Scientist: The target is the broad specificity phosphatase PhoE from an unclassified Chryseobacterium.

Target sequence: MKKFLFALICIFSFIALKSQQTNIYIVRHAEKDLSDKTNTNPDLSSVGKNRAEKLALELKKIKFSAAYSTPYNRTQQTLKPITLQNSIEITSYEPRENKKLAEEILKRYQGKNVIIAGHSNTIPLLLEAFGSNAPFEISEDDYSNIFHVKINKGKTTLKSLKY

Starting minibinder sequence: QSDAALPGETAREQLDRLADEYKGPLAGKTALDLFRVLLAHSSDTAAFQRIFDGLSPEEKREIEEFLRPR

Predicted starting complex, target first:
Amino acid sequence: MKKFLFALICIFSFIALKSQQTNIYIVRHAEKDLSDKTNTNPDLSSVGKNRAEKLALELKKIKFSAAYSTPYNRTQQTLKPITLQNSIEITSYEPRENKKLAEEILKRYQGKNVIIAGHSNTIPLLLEAFGSNAPFEISEDDYSNIFHVKINKGKTTLKSLKY
Amino acid sequence: QSDAALPGETAREQLDRLADEYKGPLAGKTALDLFRVLLAHSSDTAAFQRIFDGLSPEEKREIEEFLRPR
């Protein structure tokens, strides 16, 4: 009886692991400092820093296993509060390597939560790389979207949240 | 499946073929529209860099302007 019950517990655990949902949260970088037009990699503005704090507060109930950012101050700084909140580091990715990134995340973080900071022009490509069929444009003055991609058993759904 | 050029294939012809393979026929699309398909679906970054390098100067400028991070 105990060996049979142990075998049943192992089977349920294996089934639960195979049915886990992967959650990817994708955001544009927050507002950048525009005071120096010669600066090609500006920091966040004070408004942008407040937005980064608001992002961490909005998502504070989510335990993130990974954070990915393009190699820009504004994308990295947008994730800084949430990475401190979760005790994780930022991994850099190239904005041209959308499918490569999506494949890496789905391989490494199945059943986990991941946050990605990118740019308004390339986030639609990244969403498509995860299997979303909702091509759209993000306005250059819109910093308020959280794109939530849910992947379960190879099925992808997309929800958009404001913050 | 190889993203490499076929013998005698121009960069634009390669781009048309690969975008069709990834997403099906894309009638009336610009080089930028087709290149966006590769950016979303291909993990062969060297191949689409070679395609980019072979495009016309006008097509390159359109793609470079699109790729400026916003």

Every structure and binding effect here is computed rather than measured.

The first mutation is A40R. In the binder's helix 2, A40 rests against the target's L125 and E128. Compared with the starting design, does this variant have improved predicted binding?

Colleague: No, predicted binding declines sharply. The variant has no reliable placement on the target, so its contacts are unknown. Arginine could in principle pair with E128, but it probably cannot fit where alanine's methyl group sits.

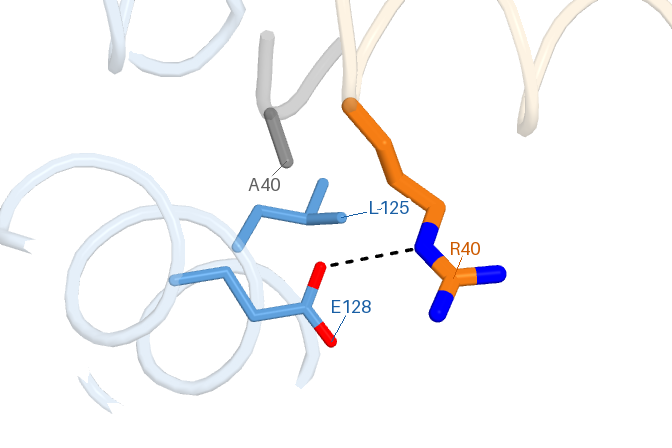
A40R beside target L125 and E128, with the old side chain gray, the new one orange and target residues blue. Throughout, dashed lines are the polar contacts of just the one model drawn; the description keeps to bonds found in a majority of the models.

Scientist: A40Y replaces the same alanine, next to target L125 and E128, with an aromatic residue. What's the predicted binding outcome?

Colleague: A large reduction, again with no trustworthy model of the complex. A charged and a neutral bulky side chain both fare badly, which suggests that size is the problem.

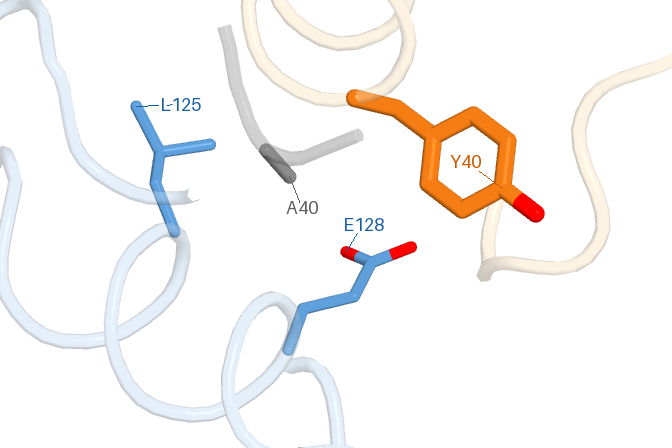
A40Y laid onto the earlier design's pose, with target L125 and E128.

Scientist: R36P changes a helix 2 arginine that only grazes target L125. Does it bring about stronger predicted binding than the running best?

Colleague: No, predicted binding weakens greatly, and the binder's position becomes uncertain. Proline lacks the backbone NH that helical hydrogen bonding needs, so it may distort the helix that presents the binder's L39, A40 and H41.

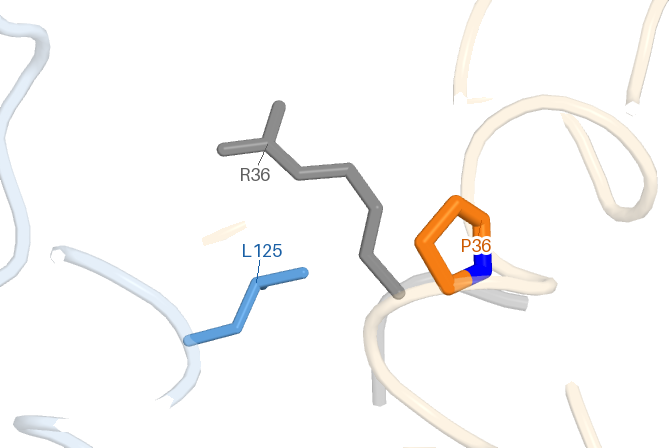
R36P near target L125.

Scientist: Also in helix 2, H41 lies against target E128 and hydrogen-bonds to it. Does H41R strengthen or weaken the modelled complex?

Colleague: It weakens it. R41 forms a salt bridge with E128, but the binder's K23 loses its own bridge to that glutamate. The arginine seems to displace an existing charge partner while giving up histidine's close fit.

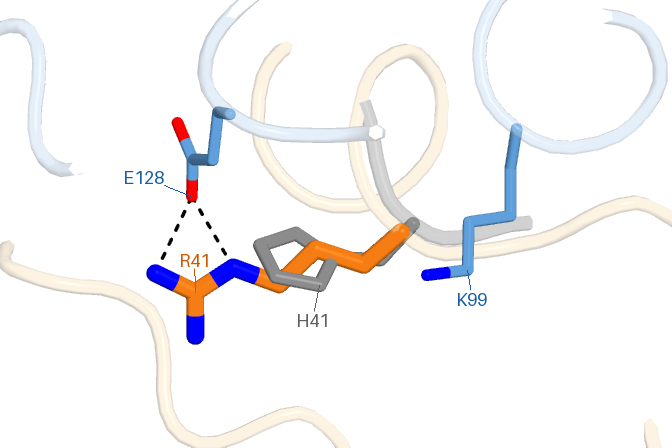
H41R with target K99 and E128.

Scientist: L39, in helix 2, leans on target R96 and L125 and has a backbone hydrogen bond to N98. Does the L39S variant improve predicted binding over the running best?

Colleague: No, it is on a par, so leucine stays. S39 hydrogen-bonds to target N98 and the R96 backbone, and its own backbone bonds with those of N98 and K99. The binder's T45 also gains a hydrogen bond to target E97. These polar contacts may just offset the lost leucine packing.

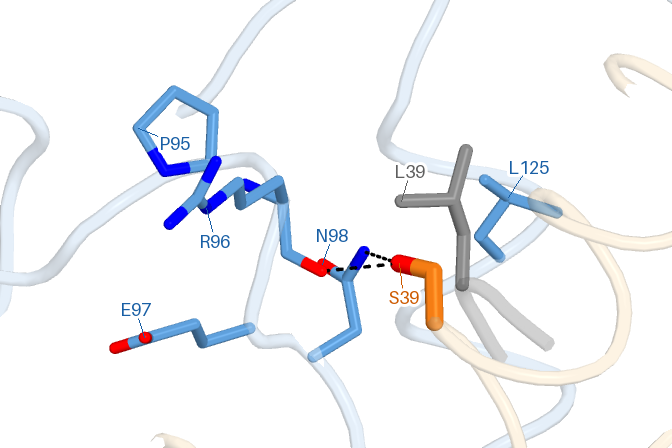
L39S among target P95, R96, E97, N98 and L125.

Scientist: S56 sits in a binder loop and has no lasting contact with the target. What's the computed binding outcome of S56P?

Colleague: An improvement, and this variant becomes the running best. P56 has no lasting target contact either, so contacts don't explain the gain. Proline restricts the backbone and might steady the loop leading into helix 4.

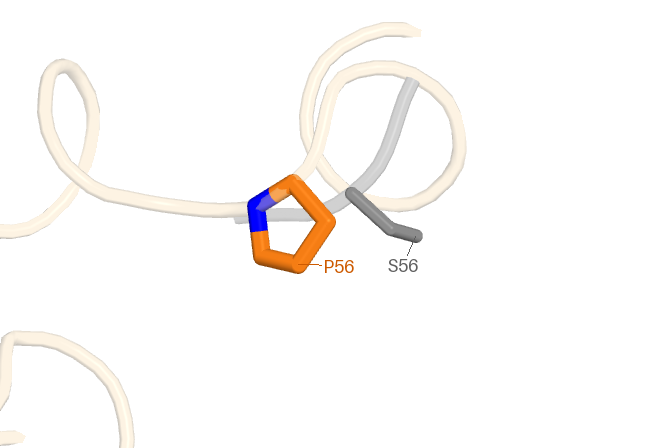
S56P, with no target residue close enough to be drawn.

Scientist: With S56P in place, R36 in helix 2 rests on target L125. Does R36E bring about stronger predicted binding?

Colleague: No, predicted binding is far weaker, although E36 still rests on L125. The charge reversal may be unfavorable near target E128, or may upset interactions within the binder. Proline also removes the positive charge, so that loss could contribute in both variants.

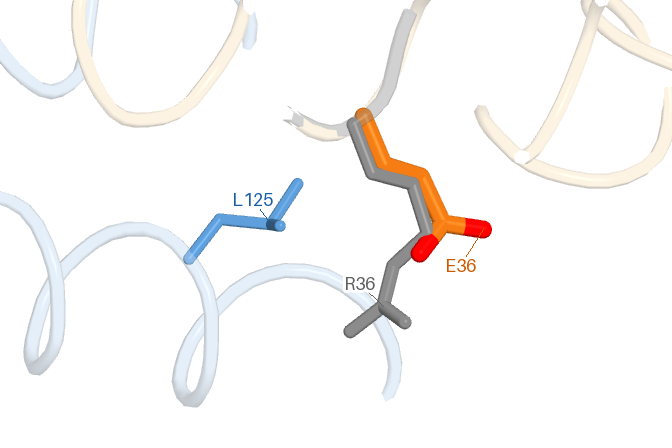
R36E beside target L125.

Scientist: F66, in helix 4, touches target L125 and makes a backbone hydrogen bond to N121. Is F66W expected to strengthen or weaken the complex?

Colleague: It is expected to do neither, and phenylalanine stays. W66 keeps both interactions and also presses against N121. There seems to be room for a larger ring, but little reward for it.

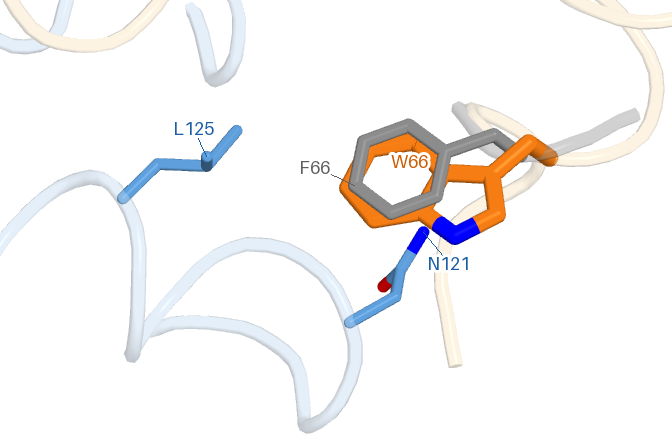
F66W with target N121 and L125.

Scientist: The binder's last residue, R70, makes backbone hydrogen bonds to target R28, H29, S120 and N121. It also lies against N121 and E140 and forms a salt bridge with E140. Compared with the running best, does R70H improve predicted binding?

Colleague: No, predicted binding declines. H70 keeps the packing and the bonds to R28 and H29, but loses those to S120 and N121, and the E140 salt bridge becomes a hydrogen bond. The binder's F48 and Q49 also lose contact with target R96. Arginine's reach and charge probably help seat the tail.

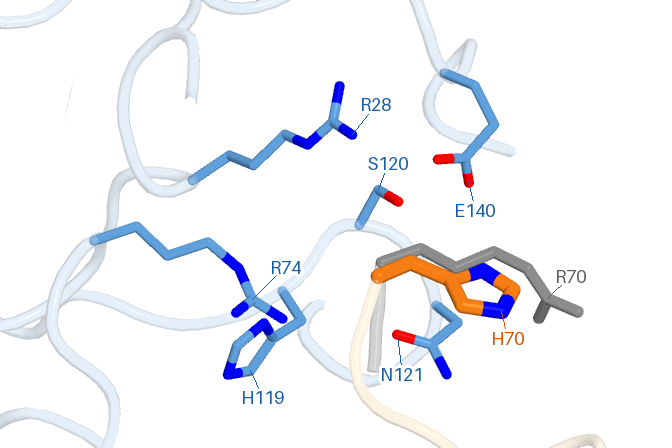
R70H among target R28, R74, H119, S120, N121 and E140.

Scientist: In helix 3, F48 lies against target R96. What's the predicted binding outcome of F48L?

Colleague: No meaningful shift, so the mutation is not kept. L48 only brushes R96, which suggests that the ring's packing contributes little.

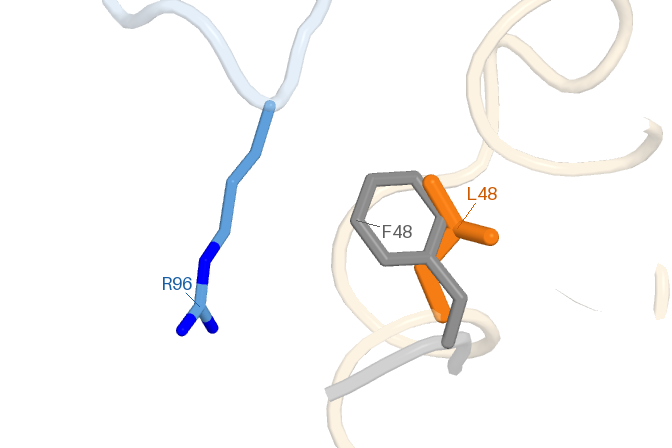
F48L beside target R96.

Scientist: S43, in the loop after helix 2, nestles against target K99 and K100. Does S43D bring about stronger modelled binding than the running best?

Colleague: No, modelled binding weakens greatly, and no dependable bound arrangement emerges. Aspartate might seem suited to those lysines, but the target's E97 and E103 are also nearby. Repulsion from them, or the cost of burying a charge in a snug spot, could be responsible.

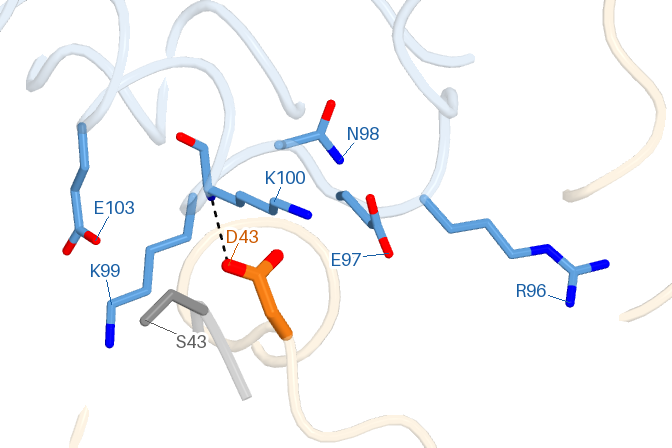
S43D among target R96, E97, N98, K99, K100 and E103.

Scientist: H41R comes up again, now alongside S56P, with the helix 2 histidine still touching and hydrogen-bonding to target E128. Does it strengthen or weaken the predicted complex?

Colleague: It weakens it here too. R41 again bridges to E128 while the binder's K23 loses its bridge, and this time the binder's R36 also comes away from target L125. The repeat supports the idea that histidine's fit matters more than added charge.

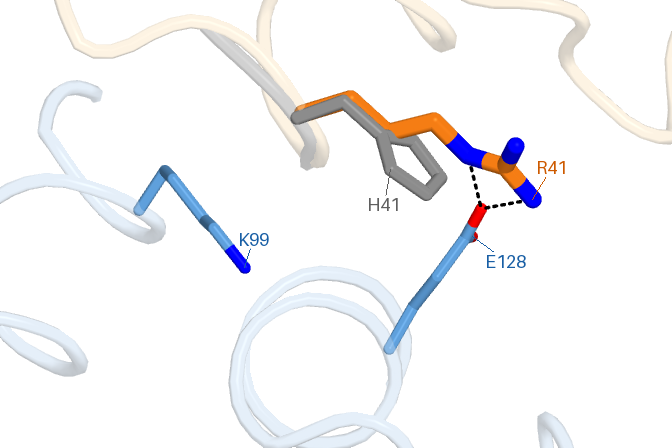
H41R with target K99 and E128.

Scientist: F48K puts a lysine in helix 3, where phenylalanine meets target R96. Does this variant have better predicted binding than the running best?

Colleague: Yes, predicted binding improves, making F48K/S56P the running best. K48 hydrogen-bonds to the backbone of target R96 and forms a salt bridge with E97, which also gains a hydrogen bond from the binder's T45. The binder gives up R36's packing against L125 and Q49's hydrogen bond to R96. Since leucine makes no real difference here, the gain likely comes from the new polar contacts rather than from removing the ring.

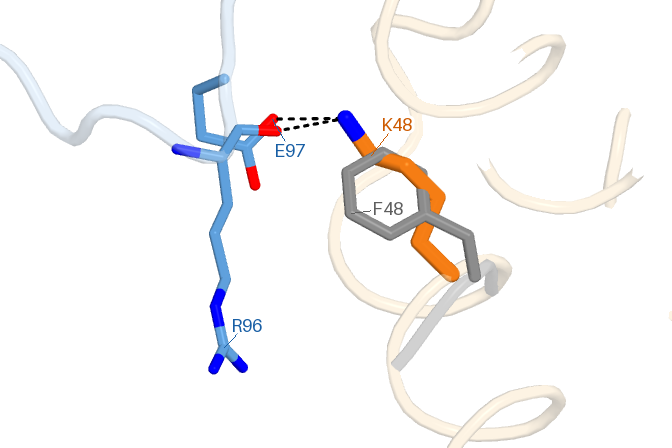
F48K with target R96 and E97.

Scientist: K23, in helix 1, forms a salt bridge with target E128. What's the computed binding outcome of K23V?

Colleague: No meaningful shift, and lysine stays. V23 makes no persistent target contact, so the bridge appears dispensable. That suggests H41R suffers more from replacing the histidine than from displacing K23.

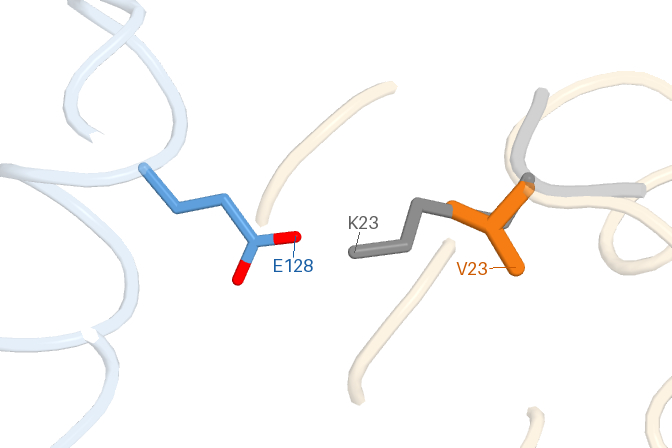
K23V with target E128.

Scientist: E64, in helix 4, has no stable contact with the target. Does E64D bring about stronger predicted binding?

Colleague: No, it matches the running best and is not kept. D64 gains a salt bridge with target R96, but such pairs often repay little more than the cost of shedding water, which may be the case here.

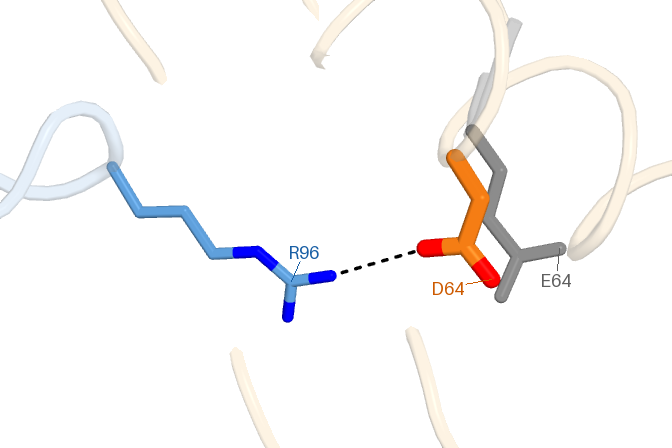
E64D near target R96.

Scientist: D33, in helix 2, also lacks a consistent target contact. Does D33E strengthen or weaken the modelled complex?

Colleague: It does neither, so aspartate stays. E33 finds no steady partner on the target, and a slightly longer side chain with the same charge presumably changes little.

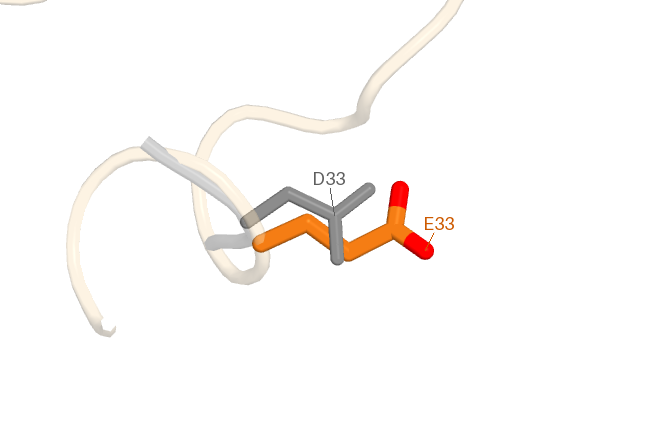
D33E, with no target residue near enough to be drawn.

Scientist: Which design is the best overall?

Colleague: F48K/S56P. It is predicted to bind far better than the starting design, and its interface is modelled with confidence.

Final sequence: QSDAALPGETAREQLDRLADEYKGPLAGKTALDLFRVLLAHSSDTAAKQRIFDGLPPEEKREIEEFLRPR

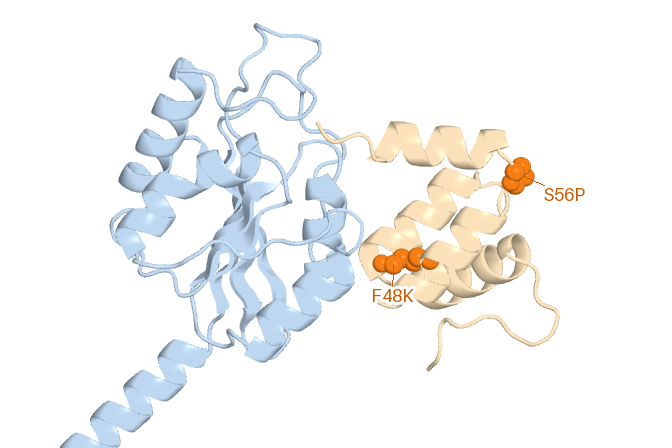
The final complex, with the target pale blue, the binder pale orange and the side chains changed by F48K/S56P as orange spheres.

Scientist: What does this target want from a binder?

Colleague: The predictions favor a close fit of the binder's helix 2 against target L125 and E128, with a small alanine at 40, histidine at 41 and arginine kept at 36. Just beyond, they favor neutral serine over aspartate at 43, where S43 hydrogen-bonds to target E103 in the final model. Lysine at 48 suits the target's R96 backbone and E97, supported by the binder's T45, and proline is favored at 56, away from the interface.

At the other end, the binder's F66 and L67 cover target L125 and R96, and its P69 sits against target Y72 and H119, though L67 and P69 are untested. The tail adds backbone hydrogen bonds, and arginine is preferred to histidine at 70, opposite target E140.

The predictions tolerate valine at 23, serine at 39 and tryptophan at 66. They disfavor bulk at 40, proline at 36, acidic residues at 36 or 43, and arginine at 41. A new salt bridge alone is no guide: one accompanies better predicted binding at 48, no change at 64 and a loss at 41.